# Side-chain replacements in a minibinder for ketol-acid reductoisomerase

The target was the N-terminal Rossmann domain of ketol-acid reductoisomerase (NADP(+)), or KARI, from Xanthomonas campestris pv. campestris.

Target sequence: MSNDTQPTIAIIGYGSQGRAHALNLRDSGFDVTVGLRPGGPTEAKAQADGFTVVAPAEAVKTADLVAVLTPDMVQKKLYEEVIAPNMKQGACLLFAHGLNVHFDMIKPRADLDVVLVAPKGPGALVRREYEIGRGVPCIYAVYQDTSGKAEQFALTYAGGLGGARANIIKT

Starting binder: SNEEKIFRELIREIKNAKTFDELMEIIRKYKSKLSDNRLMYAALEYFDMKSADQMHELIDFVKQ

A model of the two together, with the target as the first chain:
Amino acid sequence: MSNDTQPTIAIIGYGSQGRAHALNLRDSGFDVTVGLRPGGPTEAKAQADGFTVVAPAEAVKTADLVAVLTPDMVQKKLYEEVIAPNMKQGACLLFAHGLNVHFDMIKPRADLDVVLVAPKGPGALVRREYEIGRGVPCIYAVYQDTSGKAEQFALTYAGGLGGARANIIKT
Amino acid sequence: SNEEKIFRELIREIKNAKTFDELMEIIRKYKSKLSDNRLMYAALEYFDMKSADQMHELIDFVKQ
């Protein structure tokens, strides 16, 4: 059951949260690809951290789980134009903030699982706590569960961030 | 429900807490009345935690 317990993960965006998620998940043993605009401001940083970096369209084509970690303001356009057309049937779409889903700004494809996983702290703290063997608490929610496994994906992702070392809280 | 009323009371008290010690006293007051998840969520969302050490002290207390 490799896809259910060990999803391939695309991280879209490499700001402080994106970097923390990617590093923690890789250190937890997940297959992580970073999706960024070619020539964008964070590409070199992600490559220097040792990640495979491809365009967002390419990153999401093979992923079981796609974490959208760009600034909230650009997420709607990015989802509609790039992520939705390229995500695999039945994959999991993950957000770290509920604003876009809460305001109904993004209407996800009906075949996707849609979850929120929000570590409670700035990205630098999320990474630093993981490095020293602790973690920050994570909250999670399931917004759409088409597969019957959305909660499992959310818990697996939060655990990979180090959330089980603190607490993983359903909301 | 009665549980939701108690939860809203907890949140109201947490919003008025000025120090971490006050937060911990409030959490102690509600520990037998609400689930660990409800206690943790309310504290993490409504109190301005200053450090990871405070977060872990809270977690350790709630889980004992």
């Amino acid at each position: 059951m490799s896809n259910d317990t060990q999803p391939t993960i695309a991280i879209i965006g490499y700001g402080s949260q994106g970097r923390a998620h990617a590093l923690n998940l890789r250190d937890s043993g997940f297959d992580v690809t970073v999706g960024l605009r070619p020539g964008g401001p964070t590409e070199a940083k992600a490559q220097a951290d040792g990640f495979t970096v491809v365009a967002p369209a390419e990153a999401v084509k093979t992923a079981d789980l796609v974490a959208v970690l760009t600034p909230d303001m650009v997420q709607k356009k990015l989802y509609e134009e790039v992520i939705a057309p390229n995500m695999k049937q039945g994959a999991c779409l993950l957000f770290a903030h509920g604003l876009n889903v809460h305001f109904d700004m993004i209407k996800p494809r009906a075949d996707l699982d849609v979850v929120l996983v929000a570590p409670k702290g700035p990205g630098a703290l999320v990474r630093r706590e993981y490095e020293i063997g602790r973690g920050v608490p994570c909250i999670y929610a399931v917004y759409q569960d088409t597969s019957g496994k959305a909660e499992q994906f959310a818990l697996t992702y939060a655990g990979g961030l180090g959330g089980a070392r603190a607490n993983i809280i359903k909301t | 429900s009665n549980e939701e009323k108690i939860f809203r009371e907890l949140i109201r008290e947490i919003k008025n807490a000025k120090t971490f010690d006050e937060l911990m006293e409030i959490i102690r007051k509600y520990k037998s009345k609400l689930s660990d998840n409800r206690l943790m969520y309310a504290a993490l969302e409504y109190f301005d935690m200053k450090s990871a050490d405070q977060m872990h002290e809270l977690i350790d207390f709630v889980k004992q």

All structures and outcomes described here were predicted by computation, and none was measured in an experiment.

## E45->R, D53->T and I59->F

In the starting binder, E45 on helix 3 and D53 on helix 4 formed salt bridges with target K120 and R134, respectively. Binder I59, also on helix 4, rested against target P137 and A166.

The modelled interaction became far weaker, and the mutant could not be placed reliably on the target. Removing both acids probably cost the salt bridges, though any harm from the larger phenylalanine could not be separated out.

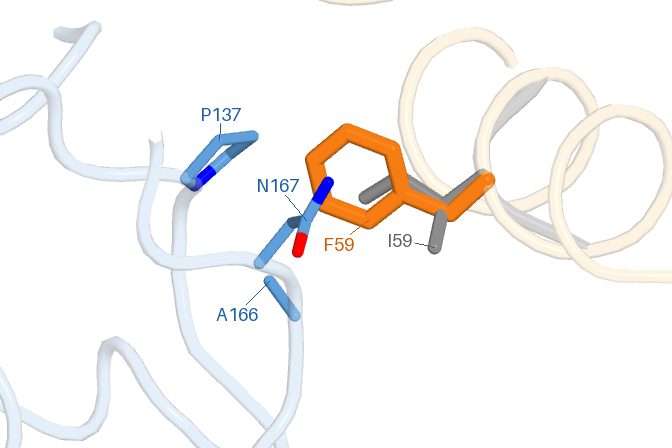
I59->F near target P137, A166 and N167, overlaid on the earlier design's pose, with the old side chain gray, the new one orange and target residues blue. Throughout, dashed lines are the polar contacts of just the one model drawn; the text counts only contacts that most of the models share.

## N37->E, D53->H and I59->S

Binder N37, on helix 3, only grazed target I169 and K170. D53 paired with target R134, and I59 covered target P137 and A166.

This combination also left the modelled interaction much weaker than at the start, with no dependable binding geometry. Serine lacks isoleucine's nonpolar bulk and histidine lacks aspartate's negative charge, so either could have contributed.

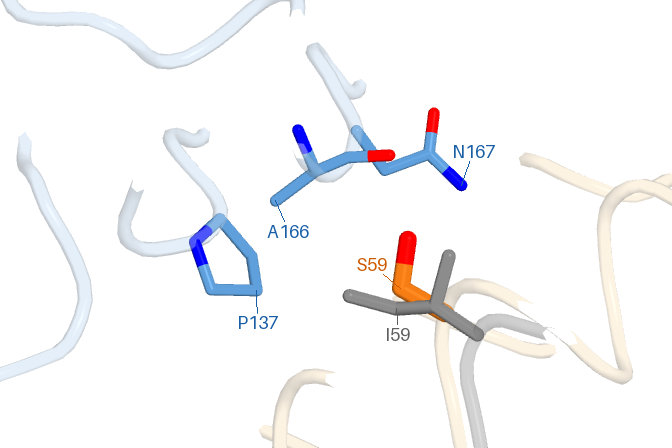
I59->S beside target P137, A166 and N167.

## Y41->P and E45->R

Both replacements fell in binder helix 3, where Y41 lay against target I139 and T171, and E45 bridged to target K120.

The predicted interaction weakened sharply, and the binder's position became uncertain. Proline may have distorted the helix while removing the aromatic contact, and arginine would have faced the like charge of target K120.

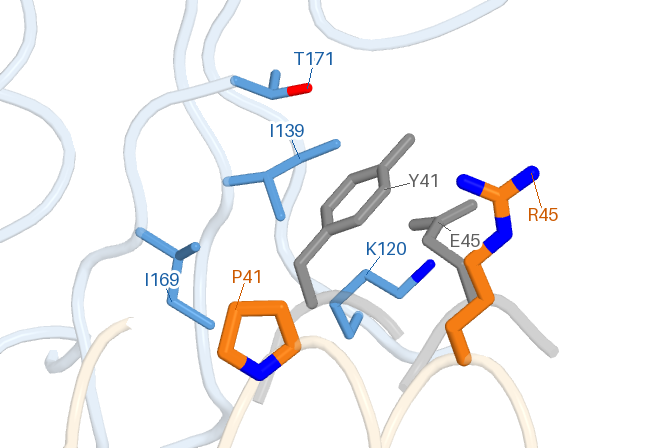
Y41->P and E45->R with target K120, I139, I169 and T171.

## D36->E

D36, on binder helix 3, had no consistent contact with the target. The replacement kept its charge and lengthened it by a methylene group.

The modelled interaction got stronger, and this mutant became the running best. E36 made no lasting contact either, so the contacts did not explain the gain. Glutamate's greater preference for helices was one possible reason.

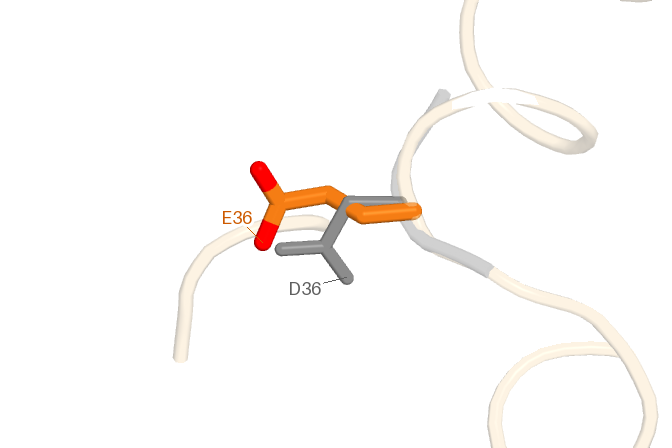
D36->E, with no target residue near enough to draw.

## N2->L, R28->K and M40->L

Binder N2 on helix 1 and R28 on helix 2 did not regularly touch the target. M40, on helix 3, leaned on target I169.

Together the replacements strengthened the modelled interaction, and all were carried forward with E36. L2 and K28 stayed out of the interface, while L40 touched target N167 as well as I169, and binder K63 gained a hydrogen bond to N167. Leucine may have fitted this patch better than the more flexible methionine, but it was not tested alone.

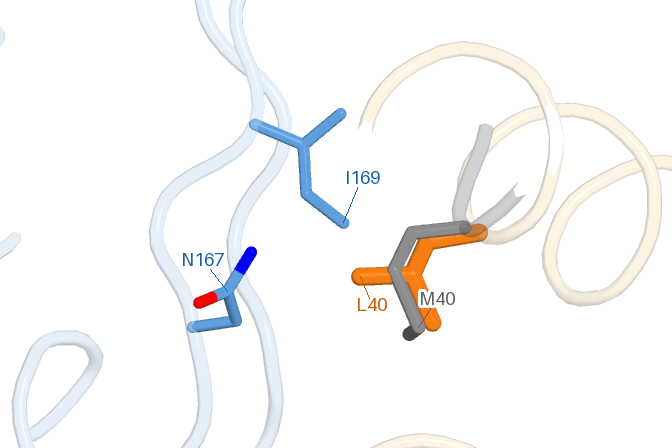
M40->L next to target N167 and I169.

## N37->I, L40->M and L44->R

In the running best, N37 hydrogen-bonded to the backbone of target K170. Further along helix 3, L40 met target N167 and I169, and L44 sat on target P137.

The result was a far weaker modelled interaction and no trustworthy placement. Methionine at position 40 had been compatible with the starting interface, so the likelier causes were a charge against the nonpolar P137 and an isoleucine side chain unable to hydrogen-bond.

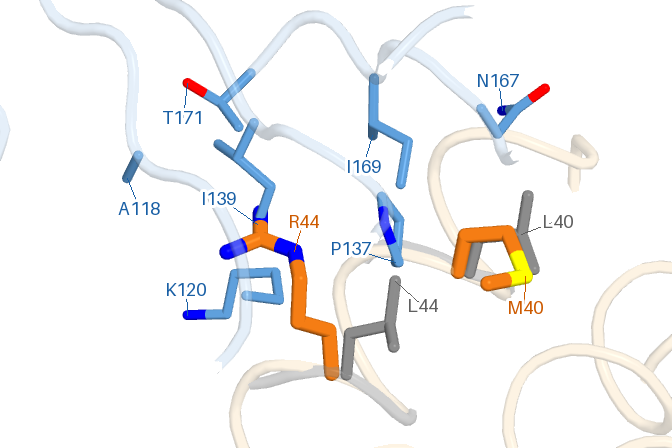
L44->R and L40->M, overlaid on the earlier pose, among target residues including K120, P137, I139 and I169.

## L40->S, M55->I and I59->L

Binder L40 contacted target N167 and I169. On helix 4, M55 and I59 shared target P137, with I59 also reaching A166 and N167.

The modelled interaction was much weaker than that of the running best, and no clear bound arrangement emerged. Serine probably gave up nonpolar packing. The other replacements stayed hydrophobic but changed the branching, which may also have mattered around the rigid proline ring.

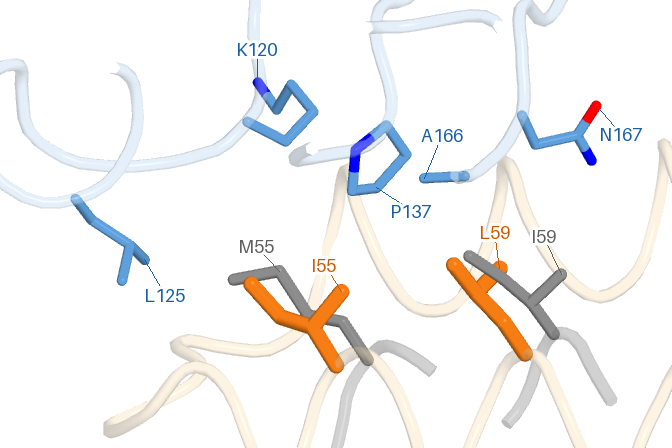
I59->L and M55->I with target K120, L125, P137, A166 and N167.

## D53->W

This replacement put a large aromatic side chain in place of binder D53, the salt-bridge partner of target R134.

On its own, it greatly weakened the modelled interaction and left the binding geometry unresolved. That suggested the charge pair was important, although tryptophan's bulk could have added to the loss.

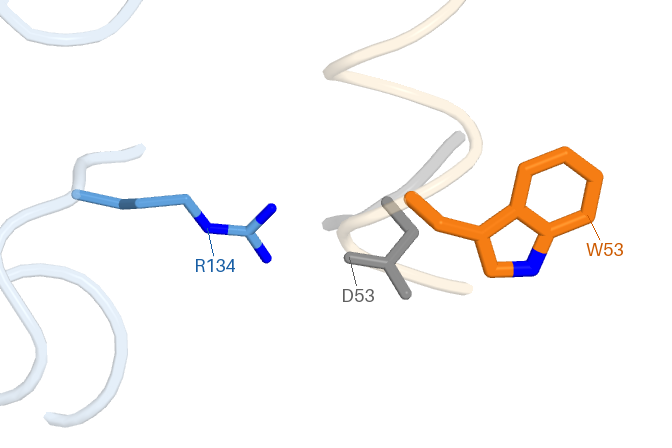
D53->W and target R134, with the mutant superimposed on the earlier pose.

## L44->W and H56->W

Binder L44 rested on target P137. H56, on helix 4, lay against target R134 and A166 and hydrogen-bonded to the backbone of G135.

With both tryptophans, the predicted interaction was far weaker, and new contacts could not be assigned with confidence. The rings may have been too large for these sites, and W56 may have been unable to reproduce histidine's hydrogen-bond geometry.

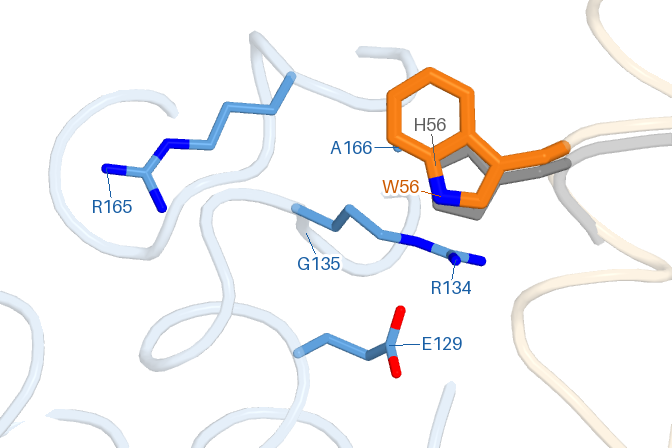
H56->W among target E129, R134, G135, R165 and A166.

## L44->F and H56->D

Here phenylalanine replaced the binder leucine over target P137, and aspartate replaced the histidine that engaged target R134, G135 and A166.

Again the modelled interaction weakened greatly, without a reliable complex to inspect. Aspartate might have been expected to suit the nearby arginine, but it lacks both histidine's ring and its hydrogen-bond donor. Crowding by F44 was another possibility.

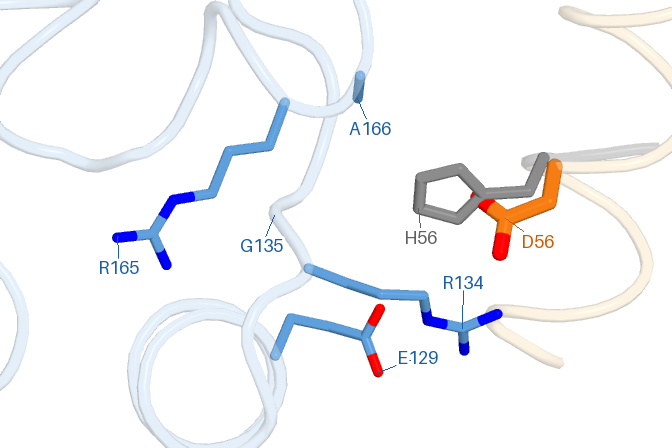
H56->D on the earlier pose, with target E129, R134, G135, R165 and A166.

## N37->T, L44->M and E45->I

Along binder helix 3, N37 bonded to the backbone of target K170, L44 touched target P137, and E45 paired with target K120.

Predicted binding fell far below that of the running best, and the mutant had no well-defined position. Isoleucine could not have kept the salt bridge, a plausible cause given that the mutants with R45 also fared badly. However, E45 was never replaced alone.

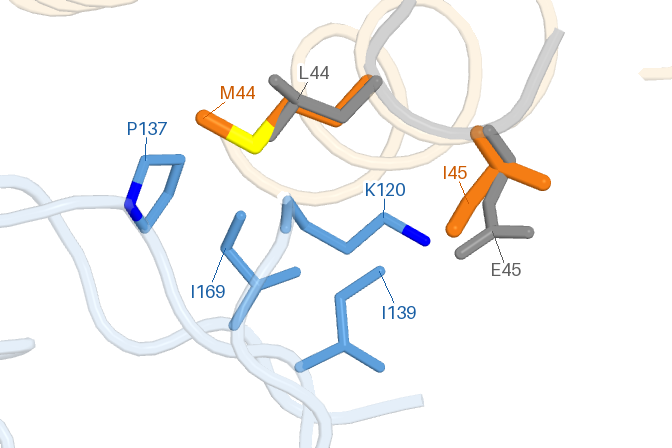
L44->M and E45->I, superimposed on the earlier pose, with target K120, P137, I139 and I169.

## Y46->F and M49->F

Neither Y46, on binder helix 3, nor M49, in the following loop, made persistent contact with the target.

A stronger modelled interaction followed, and both replacements joined the running best. The phenylalanines did not steadily engage the target either, leaving the gain unexplained by contacts. One or both may have improved packing within the binder.

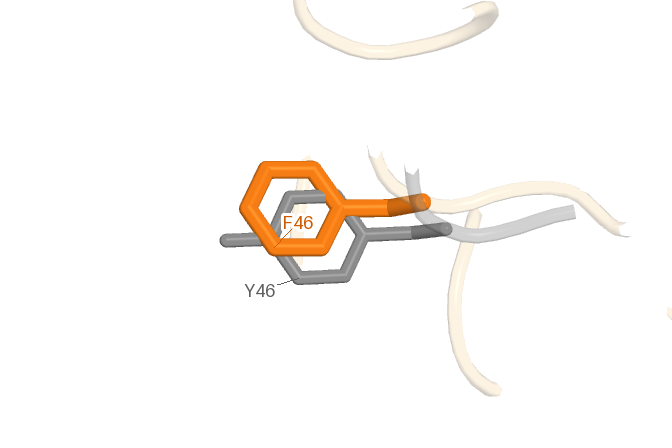
Y46->F, with no target residue within drawing distance.

## L40->F and I59->N

In this running best, L40 lay against target I169, and I59 against target P137, A166 and N167.

The modelled interaction got far weaker, despite new contacts. F40 reached target P137 and N167 as well as I169, and N59 hydrogen-bonded to target N167 and the A166 backbone. Binder L44 gained packing against target K120 and I139, plus a backbone hydrogen bond with K120. However, position 59 no longer covered P137, and binder N37 lost its bond to target K170. The added contacts apparently did not repay those losses.

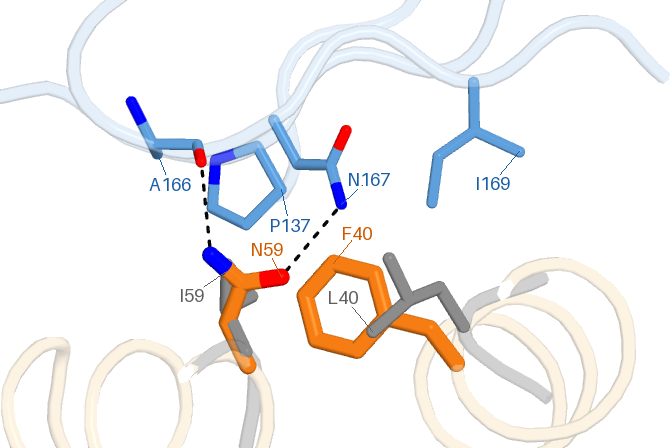
I59->N and L40->F beside target P137, A166, N167 and I169.

## A52->R, D53->N and I59->K

On binder helix 4, A52 nestled against target L125 and E129, D53 bridged to target R134, and I59 covered target P137, A166 and N167.

These replacements made the modelled interaction much weaker, with no credible docking. Although arginine could in principle pair with target E129, it may not have fitted alanine's space. The mutant also neutralized the partner of R134 and put a charge at a largely nonpolar contact.

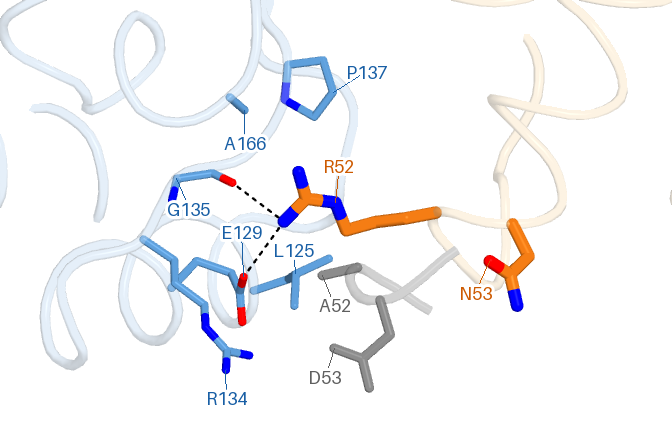
A52->R and D53->N with target L125, E129, R134, G135, P137 and A166.

## N37->E

Previously tried in combination, this replacement was now made alone. Binder N37 held a hydrogen bond to the backbone of target K170.

The modelled interaction weakened, though less drastically than in the other losses. E37 merely brushed target I169. The missing backbone bond was the likely reason, since glutamate is longer than asparagine and has no amide donor.

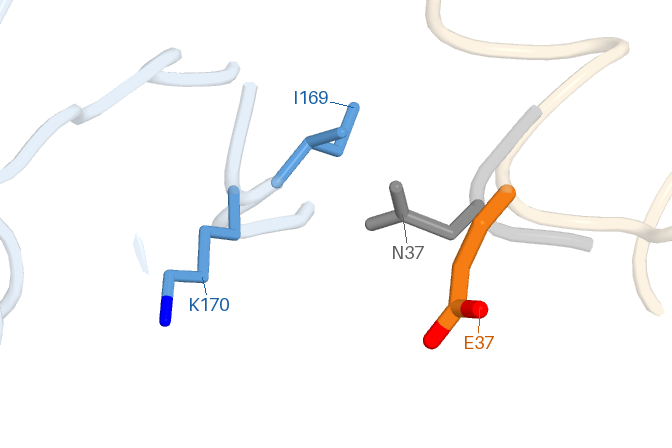
N37->E near target I169 and K170.

## M55->W

Binder M55, on helix 4, was tucked against target loop residues V136 and P137.

Tryptophan produced a far weaker modelled interaction. W55 kept both contacts and added target L125, while binder Y41 reached target I169 and binder H56 gained a hydrogen bond to target E129. These contacts did not account for the loss, though fitting the rigid ring may have introduced strain.

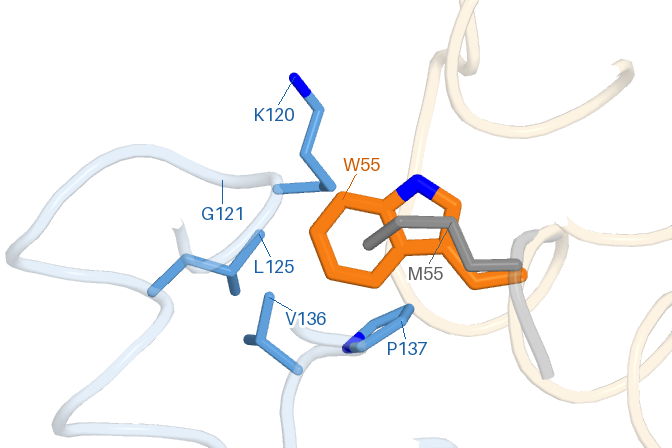
M55->W among target K120, G121, L125, V136 and P137.

## The final design and what the target favored

The best design overall carried N2->L, R28->K, D36->E, M40->L, Y46->F and M49->F. Its modelled interaction was far stronger than the starting binder's, and its interface was predicted with confidence.

Final binder: SLEEKIFRELIREIKNAKTFDELMEIIKKYKSKLSENRLLYAALEFFDFKSADQMHELIDFVKQ

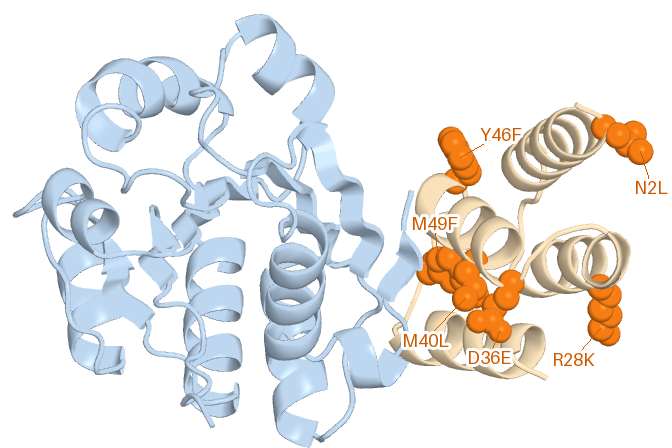
The whole final complex, with the target pale blue, the binder pale orange and side chains that differ from the start shown as orange spheres.

The predictions favored a nonpolar centre on binder helices 3 and 4. Medium-sized L44, M55 and I59 surrounded target P137, L40 met target I169, and aromatic Y41 lay on target I139 and T171. The small A52 fitted against target L125 and E129.

Around that centre, the favored designs kept acids at binder positions 45 and 53, facing target K120 and R134. They also kept hydrogen-bonding side chains: N37 and H56 for the target backbone at K170 and G135, and K63 for target N167.

The predictions disfavored tryptophan at binder position 53 or 55 and glutamate at 37, each tested alone. Combined replacements also argued, less directly, against polar or charged residues around target P137, larger rings in the centre, proline in helix 3 and loss of E45 or H56. Extra contacts did not ensure stronger predicted binding. The gains came from preserving the interface chemistry while changing mostly residues outside it.